Mutating a minibinder against a DUF2442 domain-containing protein

The target was a DUF2442 domain-containing protein from Bacillota, possibly a single domain of it. Its binding site spanned a largely hydrophobic strand, a polar loop and the end of a helix.

Target sequence: MNGRKIISAEINDGNPNAINVKLDNGVLLMLELTPKLHDPKFAEIQTLHLPRTDGSRVYWTNGASLSLDALMALLTDETGSENNT

Starting minibinder, 69 residues: SSPAVLQVMSEFTAAVNEAKKEPTIGKQTELAVKLMKKVYRKHPAVIEANRPELDRHVEQLQIDLIKSN

Predicted complex (target, then binder):
Amino acid sequence: MNGRKIISAEINDGNPNAINVKLDNGVLLMLELTPKLHDPKFAEIQTLHLPRTDGSRVYWTNGASLSLDALMALLTDETGSENNT
Amino acid sequence: SSPAVLQVMSEFTAAVNEAKKEPTIGKQTELAVKLMKKVYRKHPAVIEANRPELDRHVEQLQIDLIKSN
């Protein structure tokens, strides 16, 4: 998503392993974080789901962060980046 | 996939197909997320036991929705 900004990032109250990410063009995404849970920083966020944004990334209080490109990869990347194989 | 998983996948697909009736991609994605949340709430045991497969289905539905616009 070139040139897009993140307006908000919130926990998804219907799917606690997901976050809702709203973009400045009105698009709302429900992004499942389960593929990231093999990373210790992301595994910890399942118990504390307080995502925040600075407009270019989503981050959590434990230091985990995902750029907009990484967030979009969650949608396309069930088969790729989480496995590296 | 089990019959229960196929039923939940069908309900996610129906949610996105209903959302596609909205006039803009913003409204479509908003309604899709709202309706998909209802499916997550309706089938907690099936979803928790089969999360990787169901999450892939949901993610593909969102990709398809965004690409159609």
């Amino acid at each position: 998503m070139n040139g897009r900004k993140i307006i908000s990032a919130e926990i998804n109250d219907g799917n606690p392993n997901a976050i809702n990410v709203k973009l400045d063009n009105g698009v709302l995404l429900m992004l499942e974080l389960t593929p990231k849970l093999h990373d210790p920083k992301f595994a910890e966020i399942q118990t504390l789901h307080l995502p925040r944004t600075d407009g270019s990334r989503v981050y959590w209080t434990n230091g985990a962060s995902l750029s907009l490109d990484a967030l979009m990869a969650l949608l396309t990347d069930e088969t790729g980046s989480e496995n590296n194989t | 996939s089990s019959p229960a998983v196929l039923q939940v996948m069908s309900e996610f697909t129906a949610a996105v197909n209903e959302a596609k009736k909205e006039p803009t991609i913003g409204k479509q994605t908003e309604l899709a997320v709202k309706l998909m949340k209802k499916v997550y709430r309706k089938h907690p045991a099936v979803i928790e036991a089969n999360r990787p497969e169901l999450d892939r289905h949901v993610e593909q539905l969102q990709i398809d929705l965004i690409k159609s616009n």

On the target, the strand carried Val27, Leu28, Leu29, Met30 and Glu32, the loop included Asn12 to Asn15, and the helix offered Leu74 to Thr76, with Glu78 just beyond. The binder faced this surface with its second and third helices. All structures and shifts in binding came from computation, not experiment. Each round made one mutation in the current lead, the best design so far, and was judged against it.

1. Q62R replaced a glutamine in binder helix 3 that hydrogen-bonded to the backbone of target Met30 and lay against Met30 and Leu75. The mutation was predicted to destabilize the complex severely. No reliable bound arrangement emerged, but a longer, charged arginine probably could neither fit between those hydrophobic side chains nor reproduce the backbone bond.

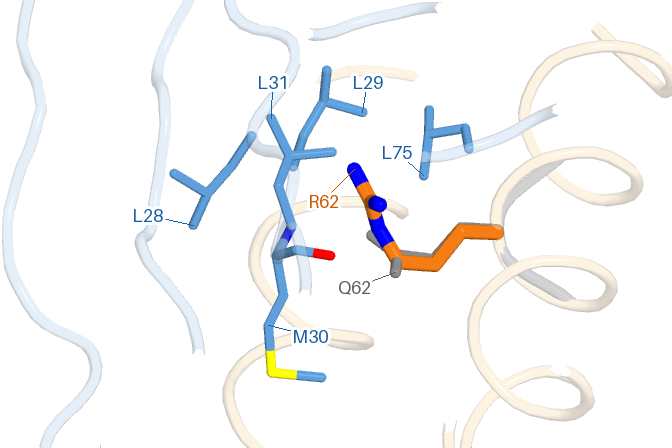
Q62R overlaid on the earlier design's pose, with the old side chain gray, the new one orange, and target residues including Met30 and Leu75 blue. Dashes in these pictures mark polar contacts in a single prediction; only those that persist from model to model count as bonds in the text.

2. P52K put lysine in place of a helix 3 proline that had no consistent contact with the target. It was predicted to be harmless but brought no gain, so it was not kept. Lysine found no steady partner either, which may explain the indifference, although binder Glu59 no longer sat close to target Glu78.

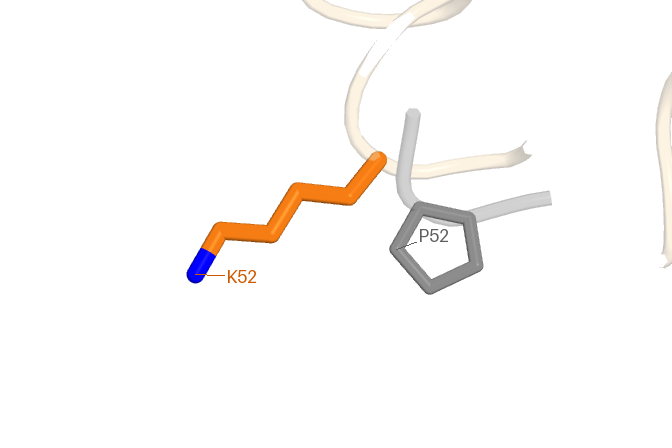
P52K, with no target residue near enough to be drawn.

3. R51W exchanged the helix 3 arginine that formed a salt bridge with target Glu32 and a hydrogen bond with target Asn15. The predicted effect was harmful. The variant could not be placed with confidence; presumably a neutral aromatic ring was a poor substitute for a charged group serving both polar partners.

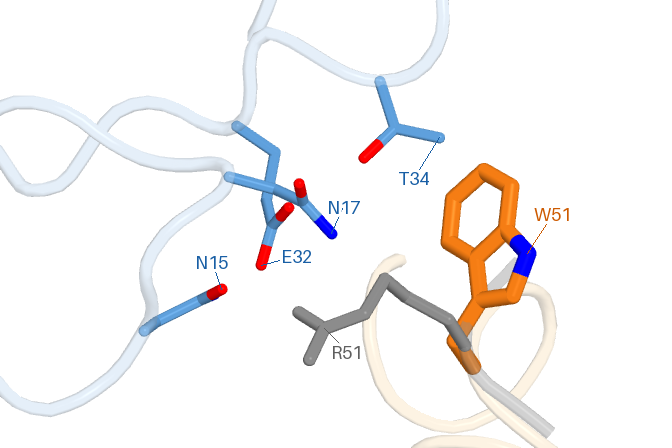
R51W beside target Asn15, Asn17, Glu32 and Thr34.

4. G26H added a side chain in binder helix 2, where glycine only grazed the target's own Gly26 and Val27. A large destabilization of the complex was predicted. The binding geometry became uncertain, and a likely reason was that the helix passed too close to the strand to accommodate an imidazole ring.

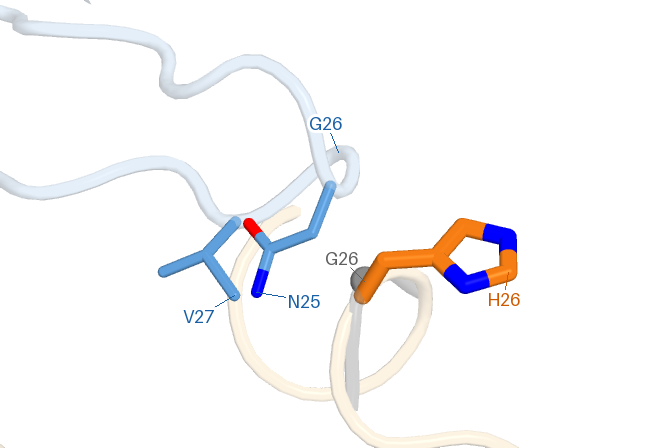
Binder mutation G26H near target Asn25, Gly26 and Val27.

5. V33T altered a helix 2 valine resting on target Leu28 and Met30. This was predicted to be harmful, and no dependable pose was found. Threonine has nearly the shape of valine, so the cost probably came from putting a hydroxyl against a hydrophobic patch.

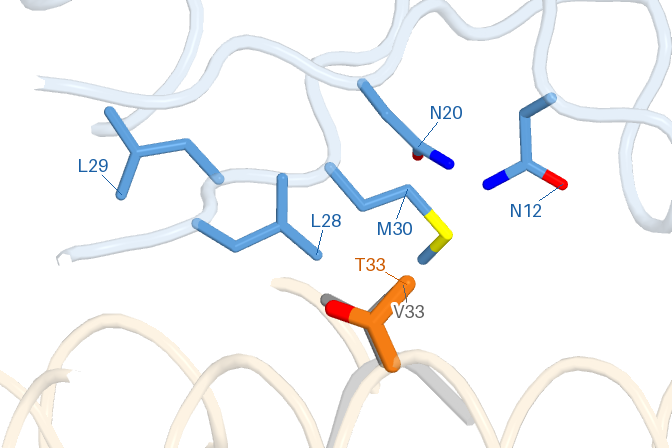
V33T with target residues including Leu28 and Met30.

6. E30K reversed the charge of a helix 2 glutamate that merely brushed target Leu28. Lysine was predicted to destabilize the complex. The binder's placement was left in doubt, and the faint original contact did not explain the loss.

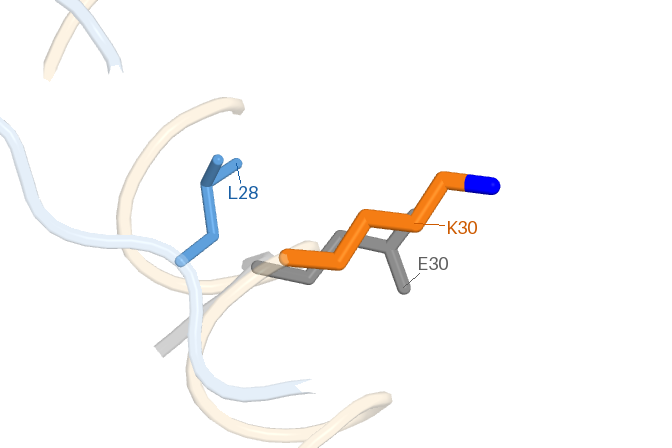
E30K next to target Leu28.

7. D55T changed a helix 3 aspartate that pressed against target Glu32, another acidic residue. The mutation was predicted to stabilize the complex greatly, and the variant became the current lead. Thr55 kept the contact with Glu32 without the negative charge, suggesting relief of repulsion. Nearby, binder Arg56 stopped leaning on target Glu78, and binder Glu59 was no longer close to that like charge.

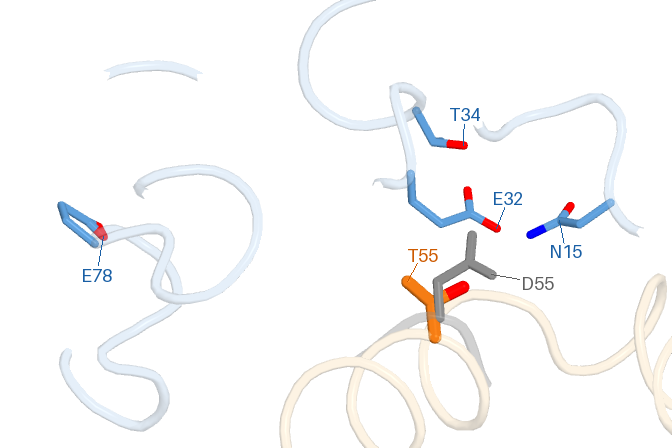
D55T with target Asn15, Glu32, Thr34 and Glu78.

8. E59I, made with Thr55 in place, substituted isoleucine for a helix 3 glutamate lying against target Leu75. It was predicted to be harmful. Ile59 still met Leu75, but binder Gln62 lost its contact with that leucine, as did binder Ile63 with target Thr76. The branched side chain may have disturbed how its neighbors sat.

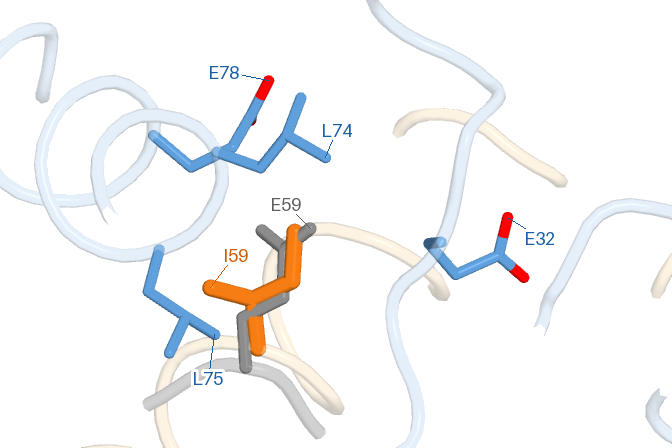
E59I among target Glu32, Leu74, Leu75 and Glu78.

9. Y40R replaced the helix 2 tyrosine that covered target Gly14, Asn15 and Met30 and hydrogen-bonded to Asn15. The prediction was for a strongly destabilized complex. Arg40 only skimmed those residues and target Asn12, which suggested that a flexible, charged chain could not fill the space between loop and strand as the ring had.

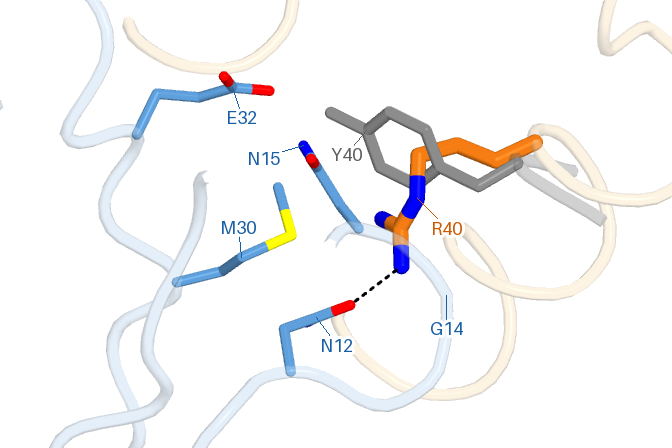
Y40R facing target Asn12, Gly14, Asn15, Met30 and Glu32.

10. Q62V returned to the binder glutamine that bonded to the backbone of target Met30 and touched Leu75. Valine was predicted to be very harmful, and it gave no trustworthy pose. Its short side chain cannot form a hydrogen bond; together with round 1, this pointed to a need for glutamine's reach and neutral amide.

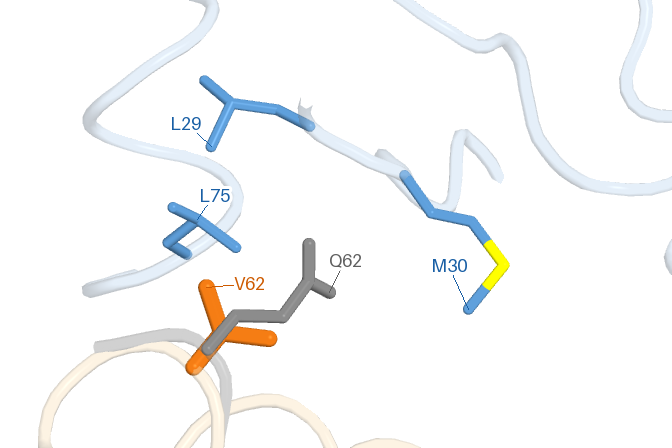
Q62V overlaid on the earlier design's pose, with target Leu29, Met30 and Leu75.

11. R51S shortened the binder arginine that linked target Asn15 and Glu32. This was predicted to destabilize the complex greatly. Ser51 made no lasting target contact, and although binder Tyr40 and Thr55 gained hydrogen bonds to Glu32, these apparently could not replace arginine's length and positive charge.

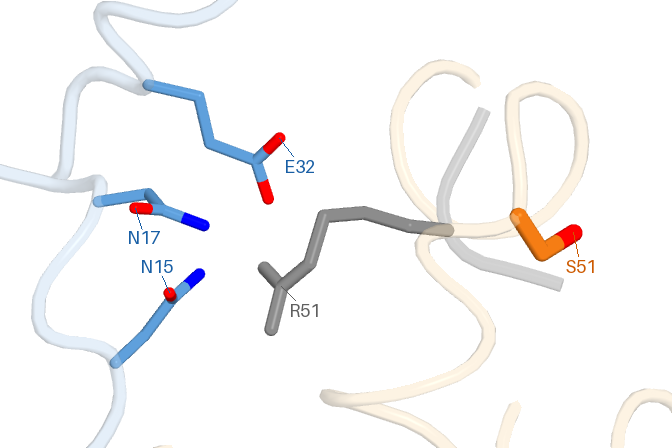
R51S with target Asn15, Asn17 and Glu32.

12. E59Q swapped acid for amide in the binder glutamate beside target Leu75. Predicted binding was essentially unchanged, and the current lead stood. Gln59 hydrogen-bonded to the backbone of target Leu74 but gave up the Leu75 contact, so gain and loss may have cancelled.

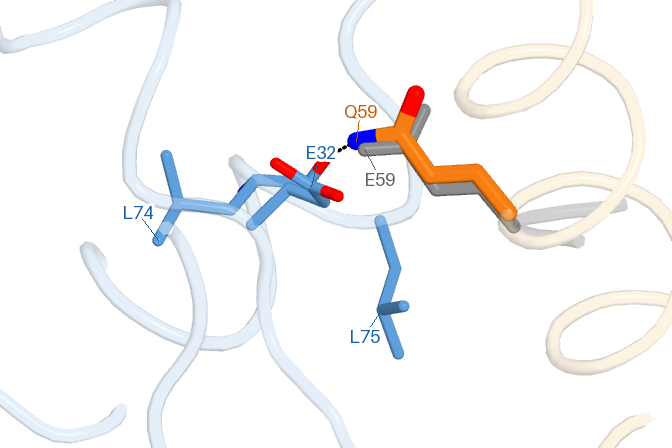
E59Q near target Glu32, Leu74 and Leu75.

13. E59W put a large aromatic group at the same position, where glutamate had rested on target Leu75. The change was predicted to be harmful. Trp59 spread across target Glu32, Pro35, Leu74 and Leu75, so lack of contact was not the explanation. Its hydrophobic bulk perhaps suited this partly polar spot poorly.

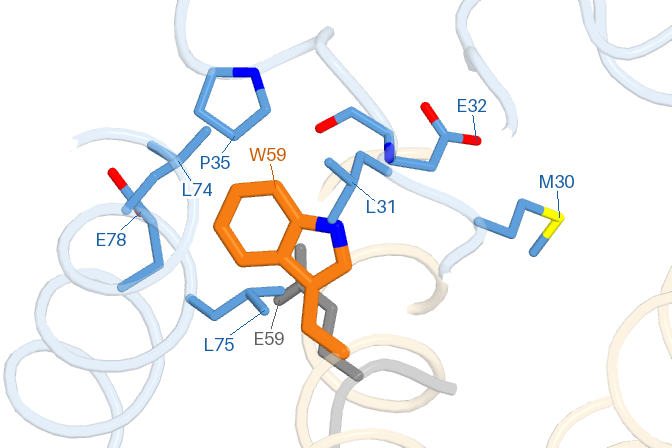
E59W with target residues including Glu32, Pro35, Leu74 and Leu75.

14. T29N changed a helix 2 threonine that sat against target Leu28 and hydrogen-bonded to its backbone. Severe destabilization was predicted, with no well-defined binding mode. Asparagine can also form hydrogen bonds, but it probably lacked the compact hydroxyl and methyl arrangement that let threonine bond and pack at once.

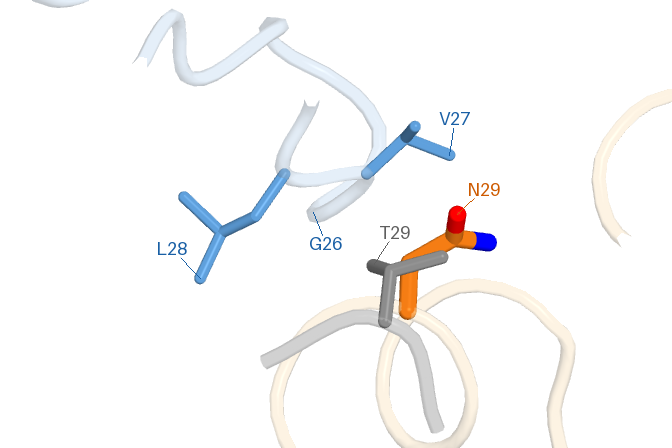
T29N alongside target Gly26, Val27 and Leu28.

15. Y40V placed a small hydrophobic residue where the binder tyrosine had contacted target Gly14, Asn15 and Met30. It was predicted to be highly harmful, and the variant could not be positioned reliably. Since neither valine nor arginine stood in for tyrosine, the broad ring, its hydroxyl bond to Asn15, or both seemed important.

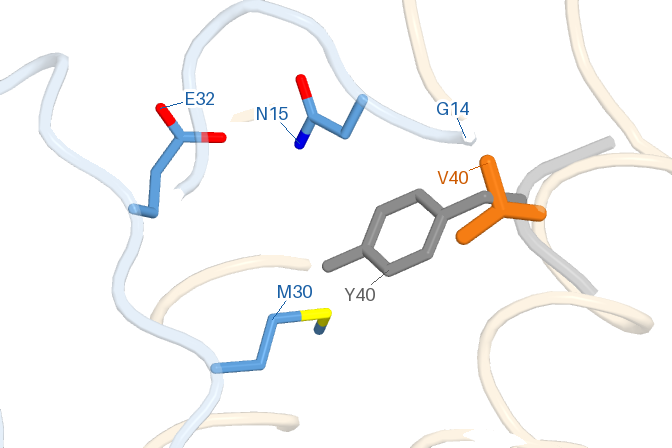
Y40V with target Gly14, Asn15, Met30 and Glu32.

16. K37N replaced a helix 2 lysine that formed a salt bridge with target Asp13 and touched Gly14. Asparagine was predicted to be helpful, and it joined Thr55 in the current lead. Asn37 kept the Gly14 contact and hydrogen-bonded to target Asn12 and Asp13. A short amide may have matched this loop better than a long, mobile lysine.

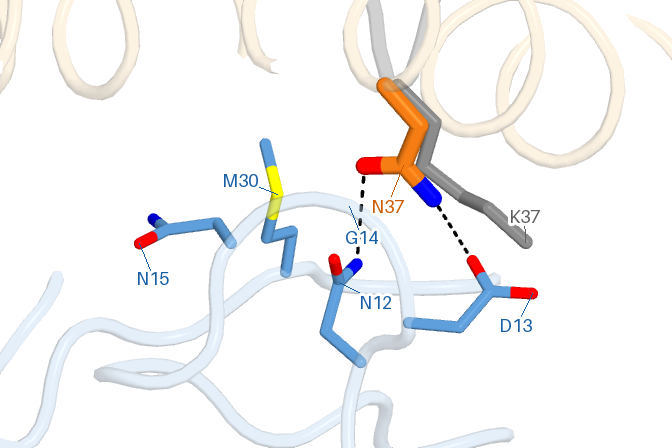
K37N beside target Asn12, Asp13, Gly14, Asn15 and Met30.

17. V58I enlarged a helix 3 valine that only just reached target Met30. The extra carbon was predicted to destabilize the complex, and valine was retained. Ile58 made fuller contact with Met30, which did not account for the result; crowding around the methionine was one possibility.

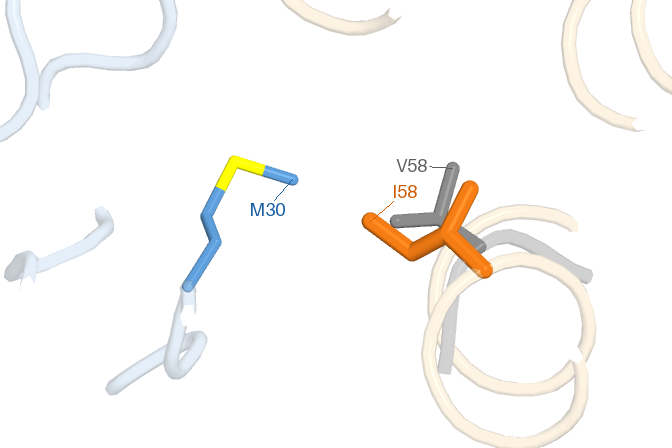
V58I next to target Met30.

18. E59N put a shorter, neutral side chain in place of the binder glutamate on target Leu75. This was predicted to stabilize the complex and was carried forward. Asn59 hydrogen-bonded to the backbone of target Leu74 while staying against Leu75. No other residue tried there did both, which plausibly explained its advantage, though the other substitutions were made before K37N.

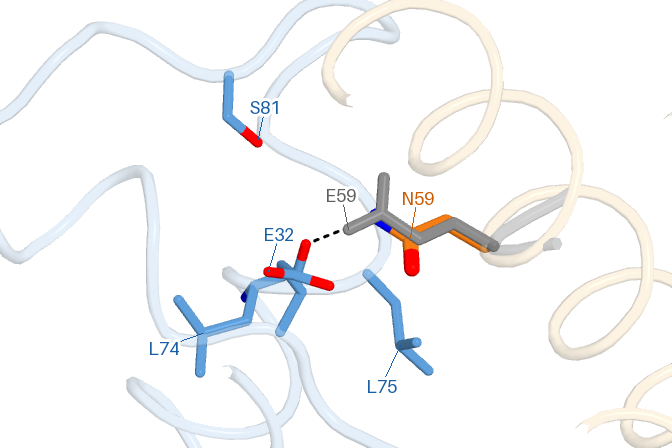
E59N with target Glu32, Leu74, Leu75 and Ser81.

The best design overall was D55T/K37N/E59N. It was predicted to form a far more stable complex than the starting binder, with a confidently modelled interface.

Final sequence: SSPAVLQVMSEFTAAVNEAKKEPTIGKQTELAVKLMNKVYRKHPAVIEANRPELTRHVNQLQIDLIKSN

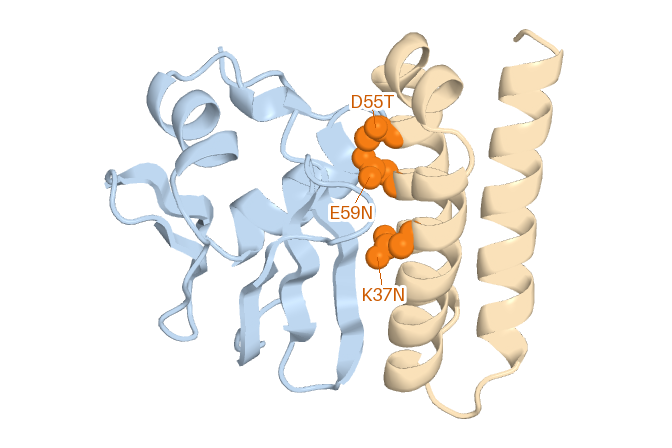
The whole final complex, with the target pale blue, the binder pale orange, and the side chains that differ from the start as orange spheres.

Along the target strand, the predictions favored side chains that both packed and bonded to the backbone: binder Thr29 at target Leu28, and binder Gln62 at target Met30. They also preferred a hydrophobic valine at binder position 33, glycine over histidine at 26, and valine over isoleucine at 58. Binder Ile25, Ile63 and Ile66 added hydrophobic contacts but were never varied.

Around the target's polar loop and Glu32, the predictions favored a binder with tyrosine at 40, a long, positive arginine at 51, a short amide at 37 and an uncharged threonine at 55. At the target helix, asparagine at binder position 59 again combined packing with a backbone bond. The features to avoid were an acid against target Glu32, a polar group on the Leu28 and Met30 patch, hydrophobic bulk at binder position 59, and lysine at binder position 30.